The target was a nucleotidyltransferase domain-containing protein from Roseburia.

Target sequence: MPVSISNILREYVKGIKNIFGCDYEKTILYGSYARGDNRLDSDIDIMILVKCDDDMIHQYMRAVRDFTYDINEKYDSEIMPIVKNAEHFKIWIPNYPFYNNVAKEGIEINV

Starting nanobody sequence: EVQLVESGGGLVQPGGSLTLSCAASGFTFSDYLMAWYRQAPGKKRELVAGVFSDGNAFYMDSVKGRFTISRDNAKNSVYLQMNSLRAEDTAVYYCAALVPDPFLDDYWGQGTLVTVSS

Predicted starting complex, target first:
């Protein structure tokens, strides 16, 4: 995990785990921060993988957006979350280049 | 309106066979990965098999060699041939249309019951 954003990401993921509870599976940092070619003002690209389906994800999304806004305001950051079902993500890895890149280049955030 | 309509479920003896069908409408069928899921009483819905638009298929380990998924893009239909059925295959089987874009929802059918019992 990049040192420059490690404290922000640890706080963010703890809050995300709180929102999703037992539906939470893992969080992956991807994009320029995961590759190490970011600028200071780059988006912090985050994939949140969960055990629930799209209908339940939609129910969580107001809390996710509100929490993301609060963290971004507090740290003047640009966290950009995507929330998706973990099994769906795994199925598409071989055949969807975006998911392949997230799986190959991404850094799992453990808190 | 998107519709996925499953058919072909029923009661079958252990070792028997069934073919499930799913007729799709209301979307561009060839854009989607088509899949069968199942849900036994008291269990989470689980992926059984999937088939990409090019015909490439994959299966959960417990059904490999017994089940075959196929699709007919001209008829907007997906099929699950189930052979050598076991009691543990008893479940409601759901047809699903999956798309990779994380901002789009998957589509689900209403399910068809398969019961494997002597």
């Amino acid at each position: 995990m990049p040192v420059s954003i490690s404290n922000i990401l640890r706080e963010y993921v703890k809050g995300i785990k709180n929102i999703f509870g037992c539906d939470y599976e893992k969080t992956i940092l991807y994009g320029s921060y995961a590759r190490g070619d970011n600028r200071l003002d780059s988006d912090i690209d985050i994939m949140i993988l969960v055990k629930c389906d799209d209908d339940m994800i939609h129910q969580y999304m107001r809390a996710v957006r509100d929490f993301t806004y609060d963290i971004n305001e507090k740290y003047d950051s640009e966290i950009m979350p995507i929330v998706k079902n973990a099994e769906h993500f795994k199925i598409w890895i071989p055949n969807y280049p975006f998911y392949n890149n997230v799986a190959k280049e991404g850094i799992e955030i453990n808190v | 309106e998107v519709q996925l309509v499953e058919s072909g479920g029923g009661l079958v003896q252990p070792g028997g066979s069934l073919t499930l069908s799913c007729a799709a409408s209301g979307f561009t069928f060839s854009d989607y990965l088509m899949a069968w899921y199942r849900q036994a009483p008291g269990k989470k819905r689980e992926l059984v098999a999937g088939v990409f638009s090019d015909g490439n298929a994959f299966y959960m380990d417990s059904v490999k060699g017994r089940f075959t998924i196929s699709r007919d893009n001209a008829k907007n239909s997906v099929y699950l041939q189930m052979n050598s059925l076991r009691a543990e295959d008893t479940a409601v089987y759901y047809c699903a249309a999956l798309v990779p874009d994380p901002f789009l929802d998957d589509y689900w059918g209403q399910g068809t019951l398969v019961t494997v019992s002597s």

The structures and binding changes described here were all predicted by computer, not observed in experiments.

The first step changed the binder's Phe103 to Tyr and Asp106 to Gly, and the predicted interface was less stable. These swaps in CDR3, the third binding loop, added a hydroxyl and removed a negative charge. Neither version could be placed reliably on the target, so contacts could not explain the loss. The starting sequence remained the working design.

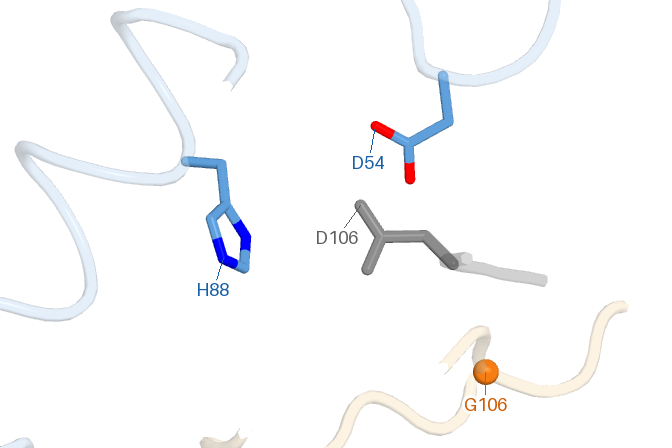
Asp106 to Gly is shown near target Asp54 and His88, with the old side chain gray, the new one orange and target residues blue. Dashes in these pictures mark polar contacts in a single prediction; some don't hold up in repeat predictions, and the text doesn't count them.

As I read the prediction, Leu104 to Ile with Asp105 to Asn was a loss for binding. One CDR3 swap moved a side-chain branch closer to the backbone and the other neutralized an acid. The binder's position stayed uncertain, and both were dropped.

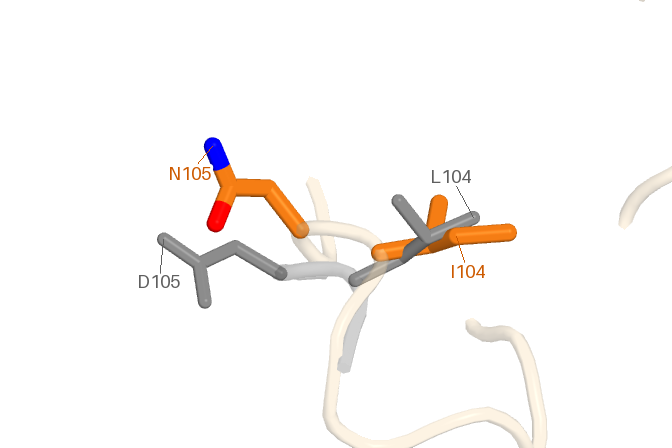
Leu104 to Ile and Asp105 to Asn are overlaid, with no target residue near enough to draw.

The thing to know about Phe52 to Val with Pro102 to Phe was that it weakened the modelled interaction. CDR2 gave up an aromatic ring, while CDR3 gained one at the cost of proline's backbone restraint. Without a dependable structure, neither swap could be blamed.

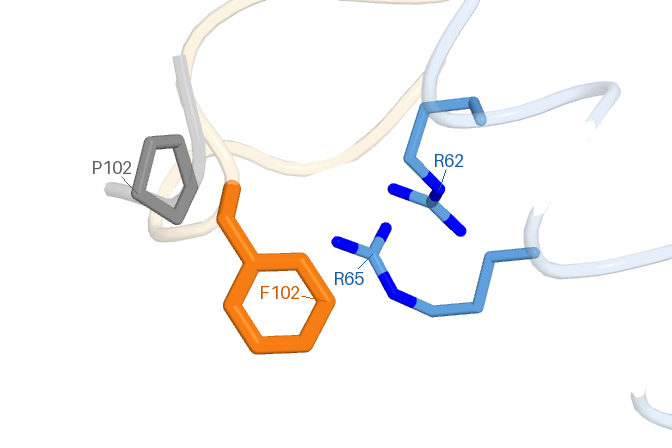
Pro102 to Phe is shown with target Arg62 and Arg65.

The outcome of Val99 to Tyr with Phe103 to Met was a loss in predicted engagement. This put a bulky ring early in CDR3 and replaced a later one with a flexible chain, again with no trustworthy contacts to interpret.

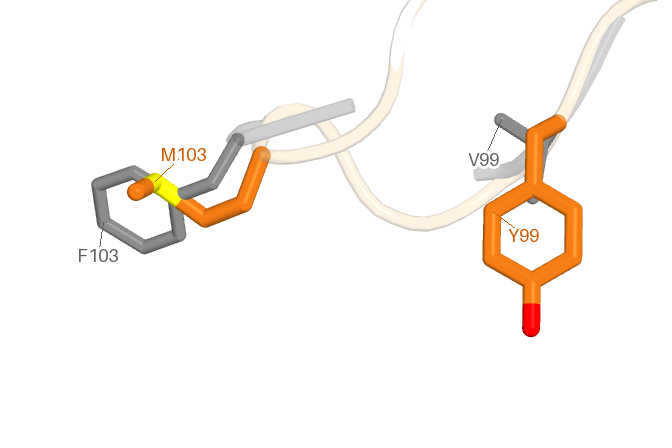
Val99 to Tyr and Phe103 to Met appear with no target residue in drawing range.

After Ser53 to Asn in CDR2 and Val99 to Gly in CDR3, the interface was computed to be less stable. Glycine might have loosened the loop, but the binder's placement was too uncertain to support that guess.

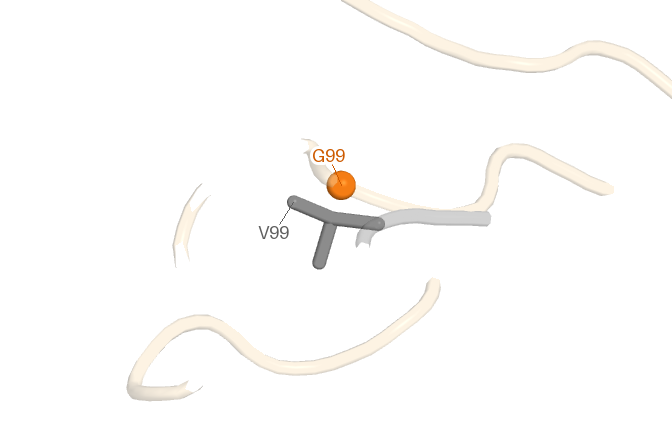
Val99 to Gly is shown without target residues, none being close enough.

The way I saw it, Phe52 to Thr with Phe103 to Glu was a predicted loss for binding. Rings in CDR2 and CDR3 gave way to a small polar group and an acid. Losing hydrophobic surface may have mattered, although no reliable complex showed it.

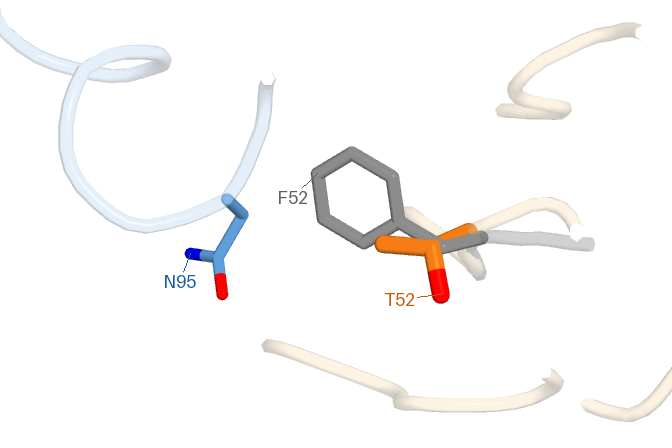
Phe52 to Thr is shown beside target Asn95.

The point about Val99 to Pro with Phe103 to Tyr was that it weakened the predicted interaction. Restraining the CDR3 backbone and adding a hydroxyl left the binder's position unresolved, and the cause of the loss with it.

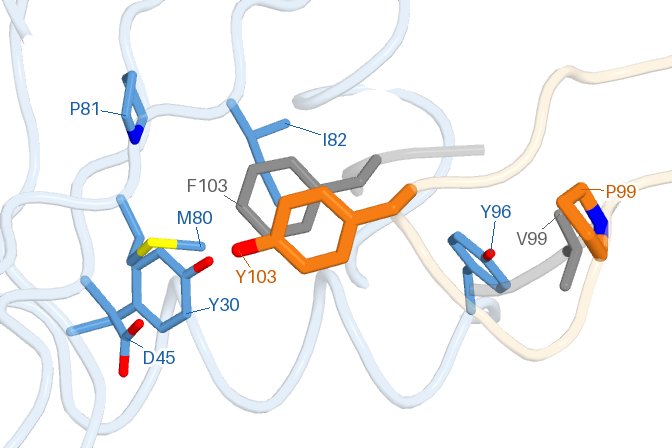
Val99 to Pro and Phe103 to Tyr appear with target Tyr30, Asp45, Met80, Pro81, Ile82 and Tyr96.

For Leu98 to Val with Leu104 to Tyr, the computed outcome was poorer engagement. One CDR3 side chain became shorter and another became aromatic, but what either touched, before or after, remained unclear.

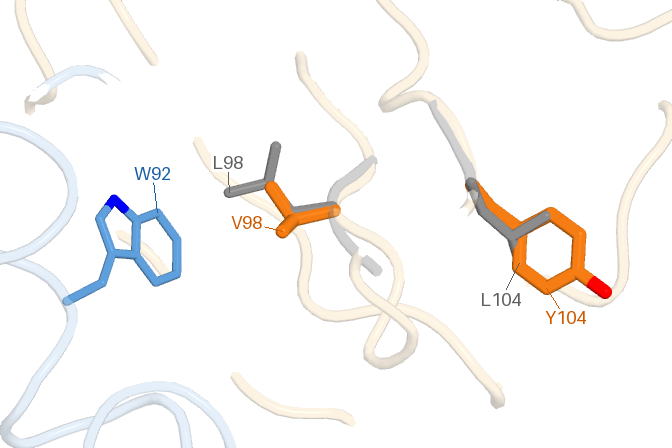
Leu98 to Val and Leu104 to Tyr are shown with target Trp92.

With Leu33 to Tyr in CDR1 and Leu104 to Asp in CDR3, the interface was expected to be less stable. Both swaps replaced a greasy side chain with a more polar one, and no credible arrangement emerged to explain the result. The working design was still the starting sequence.

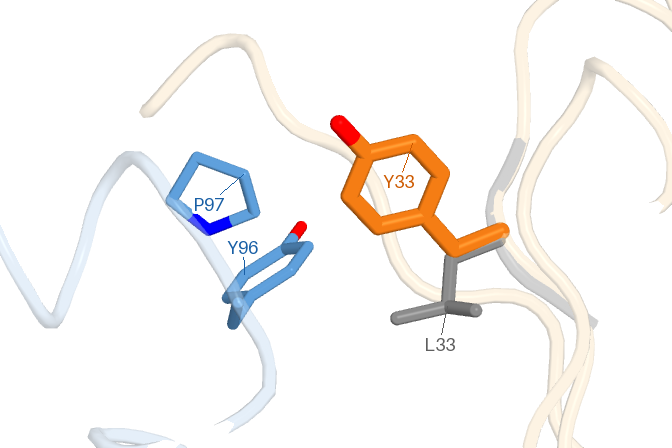
Leu33 to Tyr is shown near target Tyr96 and Pro97.

To my eye, Phe52 to Tyr with Phe103 to Tyr was a gain for predicted binding, and the binder now had an interpretable position. In CDR2, Tyr52 hydrogen-bonded to the backbone of target Ile91 and rested against target Asn95. In CDR3, Tyr103 lay against target Ile82.

Tyrosine keeps phenylalanine's ring and adds a hydroxyl, which plausibly suited a site offering both a packing surface and an accessible backbone. That fitted the earlier losses involving ringless Val52 and Thr52. Tyr103 had appeared in two losing pairs, but with other partners, so neither tyrosine could take sole credit. Both entered the working design.

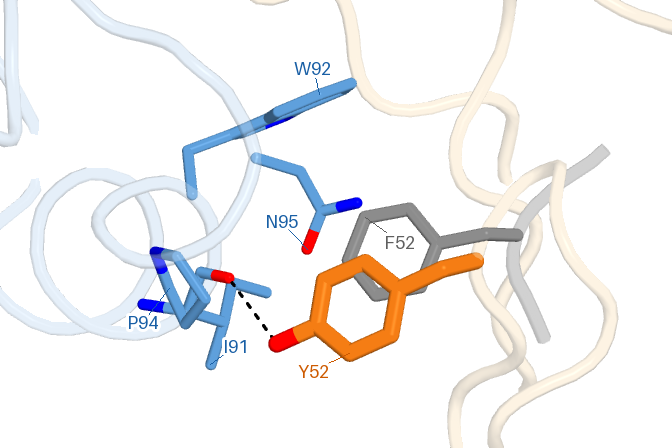
Phe52 to Tyr is shown among target Ile91, Trp92, Pro94 and Asn95.

The thing to know about Asp31 to Tyr with Asp105 to Thr was that it greatly weakened the modelled interaction. Asp31 in CDR1 had only grazed target Trp92. Asp105 in CDR3 had sat against target Asp54 and His58, hydrogen-bonding to the histidine. Removing an acid from beside another acid should ease repulsion, yet the variant could no longer be placed reliably. Disturbing the hydrogen bond or adding bulk at position 31 may have outweighed any relief, and neither swap was kept.

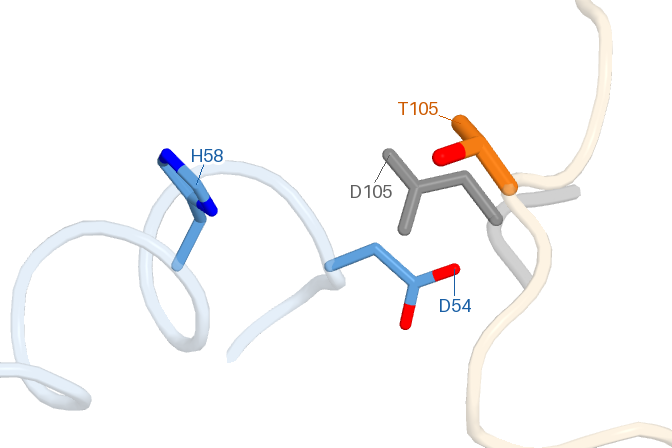
Asp105 to Thr is shown with target Asp54 and His58.

The outcome of Leu98 to Ile with Val99 to Ala was a large improvement in predicted engagement, accompanied by a shift in how the binder sat. In CDR3, Leu98 had contacted target Ile91 and Trp92, whereas Ile98 met Trp92 and Tyr96. The backbone hydrogen bond from binder position 99 moved from target His88 to Tyr96.

The rearrangement reached beyond that loop. Binder Ala35 gained packing against target Trp92, and framework Tyr37 gained a hydrogen bond to it. Binder Leu47 moved from target Glu87 to Ile91, binder Leu33 left Ile91, and binder Arg45 lost its salt bridge to target Asp53. Different branching beside a smaller neighbor may have let the binder settle around the target's two aromatic rings. Both swaps were carried forward.

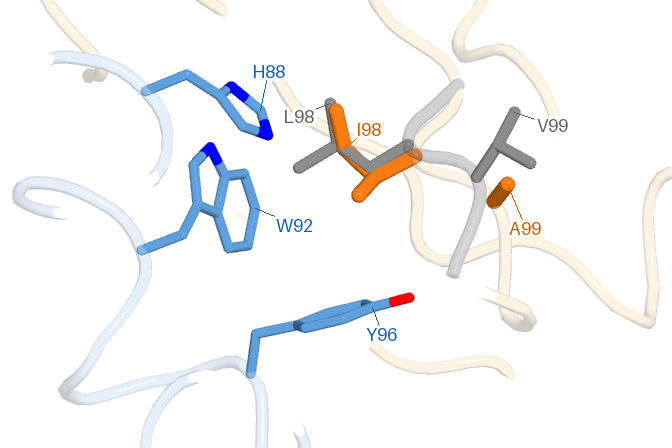
Leu98 to Ile and Val99 to Ala appear with target His88, Trp92 and Tyr96, the old binder superimposed on the new.

After Ile98 to Leu and Ala99 to Pro, the modelled interface was less stable. Leu98 still touched target Trp92 and Tyr96, Pro99 retained the backbone hydrogen bond to Tyr96, and binder Tyr37 even gained packing against Trp92. The contacts therefore did not explain the loss, though a subtler change in fit or loop shape was possible. The working design kept Ile98 and Ala99.

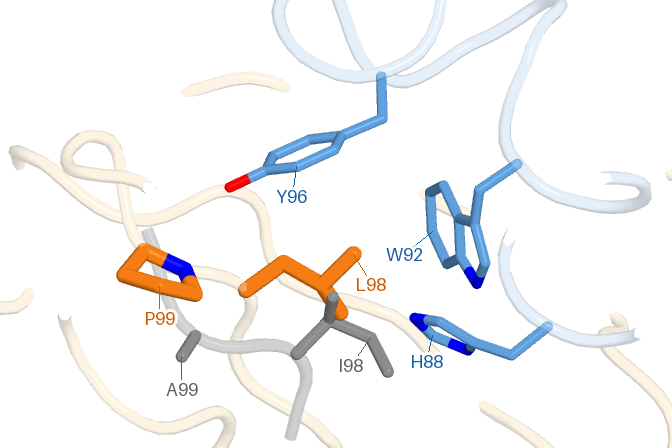
Ile98 to Leu and Ala99 to Pro are shown with target His88, Trp92 and Tyr96.

As I saw it, Ala99 to Val with Pro102 to His was a large predicted loss for binding. Ala99 had made its backbone bond to target Tyr96, while Pro102 had nestled against target Ile82 and Phe98 and accepted a hydrogen bond from target Lys84 through its backbone. The variant had no dependable placement. Proline's compact, nonpolar ring probably suited that patch better than histidine, but the larger valine could also have interfered. Both swaps were discarded.

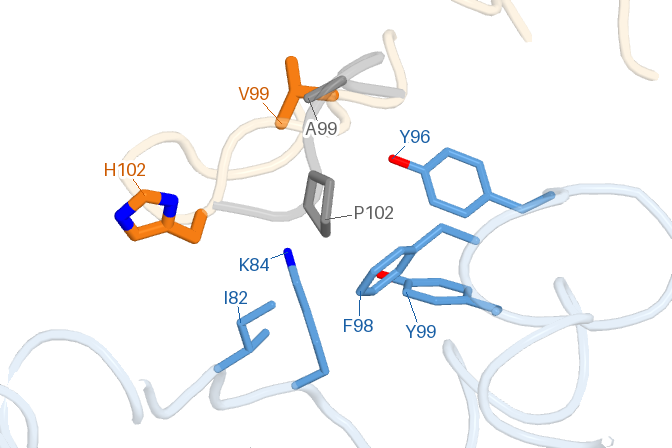
Ala99 to Val and Pro102 to His appear with target Ile82, Lys84, Tyr96, Phe98 and Tyr99.

What mattered about Phe58 to Trp with Leu104 to Ile was that it weakened the computed interaction. In CDR2, the larger ring met the same target residues as before, Trp92 and Asn95. In CDR3, Leu104 had brushed target Lys84, whereas Ile104 held no steady contact. Binder Leu33 gained packing against target Tyr96, so the contacts gave no clear reason for the loss. The working design stayed unchanged.

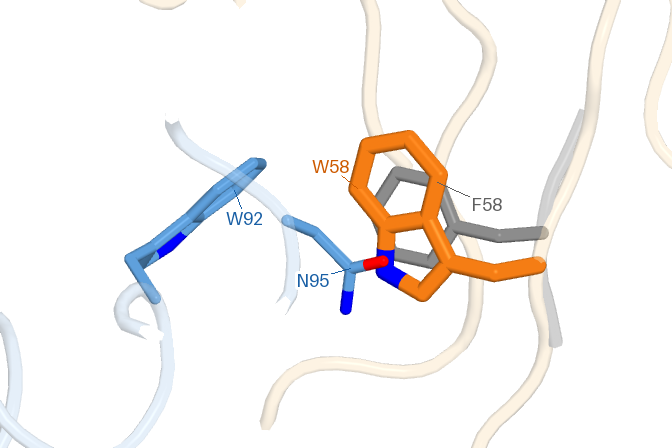
Phe58 to Trp is shown beside target Trp92 and Asn95.

The result of Ile98 to Thr with Asp106 to Gln was a large loss in expected engagement. Ile98 had lain against target Trp92 and Tyr96, and Asp106 had been near the like-charged target Asp54. Afterward, the binder's position was uncertain. Glutamine removed that charge, so I suspected the smaller, polar threonine of serving the aromatic patch poorly, although the paired swaps could not establish this. Neither was retained.

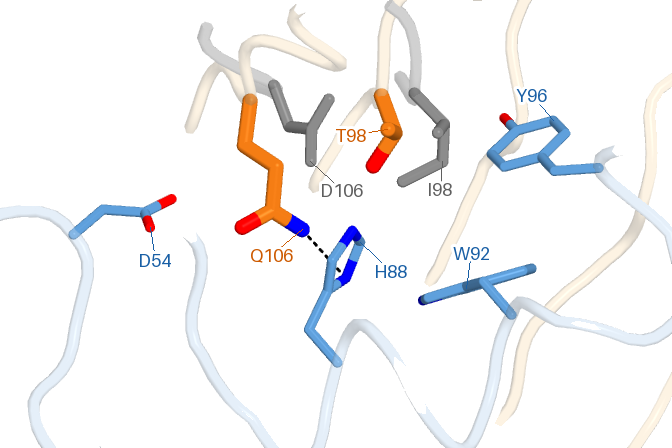
Ile98 to Thr and Asp106 to Gln appear with target Asp54, His88, Trp92 and Tyr96.

Following Leu104 to Asp and Asp106 to Asn, both in CDR3, the predicted interface was more stable. Asp104 only skimmed target Lys84, as the leucine had, so there was no evident salt bridge. Asn106 lightly touched target Asp54 and His88, replacing the acid near Asp54 with a neutral group of similar shape. Reduced repulsion was a plausible explanation, but Asp104 may also have contributed. Both swaps joined the working design.

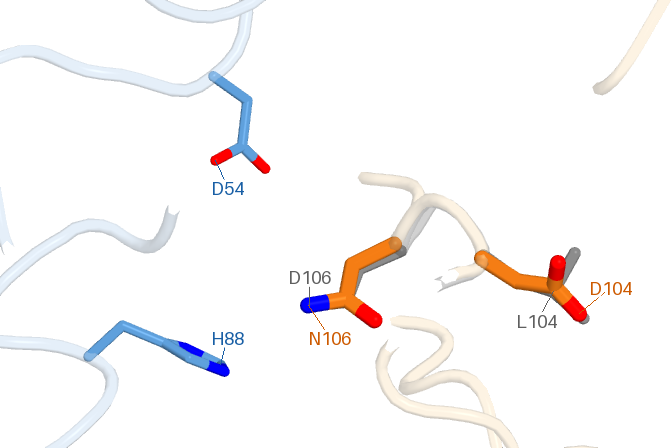
Leu104 to Asp and Asp106 to Asn are shown with target Asp54 and His88.

That design was the best overall, with far better predicted binding than the start and a moderately confident modelled interface. It carried Phe52 to Tyr, Leu98 to Ile, Val99 to Ala, Phe103 to Tyr, Leu104 to Asp and Asp106 to Asn.

Final sequence: EVQLVESGGGLVQPGGSLTLSCAASGFTFSDYLMAWYRQAPGKKRELVAGVYSDGNAFYMDSVKGRFTISRDNAKNSVYLQMNSLRAEDTAVYYCAAIAPDPYDDNYWGQGTLVTVSS

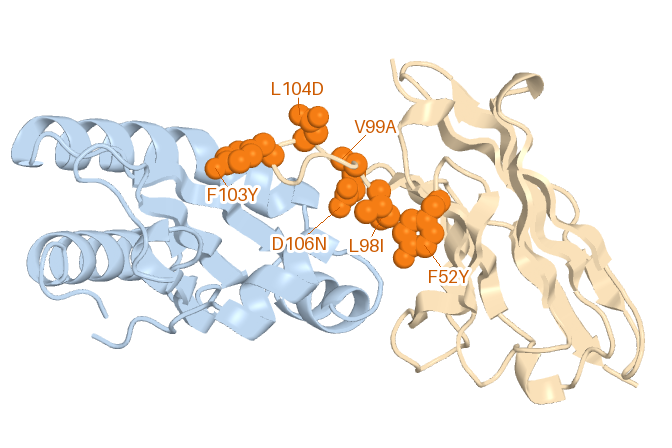
The whole final complex shows the target in pale blue and the binder in pale orange, with side chains that differ from the start as orange spheres.

The predictions favored a binder that surrounded target Trp92. Binder Leu33, Ala35, Leu47, Phe58 and Ile98 supplied nonpolar packing there, and Tyr37 added a hydrogen bond, so the framework took part alongside the loops. Ile98 also reached target Tyr96, which bonded to the backbones of binder Ala99 and Pro100. A ring bearing a hydroxyl suited binder position 52, where tyrosine ended up bonded to the backbone of target Asn95. At a second patch, binder Pro102 and Tyr103 covered target Ile82, with the proline also meeting target Phe98 and Lys84.

In CDR3, the favored combination was hydrophobic isoleucine at 98, small alanine at 99, proline at 102, tyrosine at 103, and Asp104 together with neutral Asn106 near target Asp54. Because every step paired two swaps, warnings about single positions remained inferences. With that limit, the predictions argued against removing the ring at binder position 52, enlarging the one at 58, making 98 polar or replacing Pro102.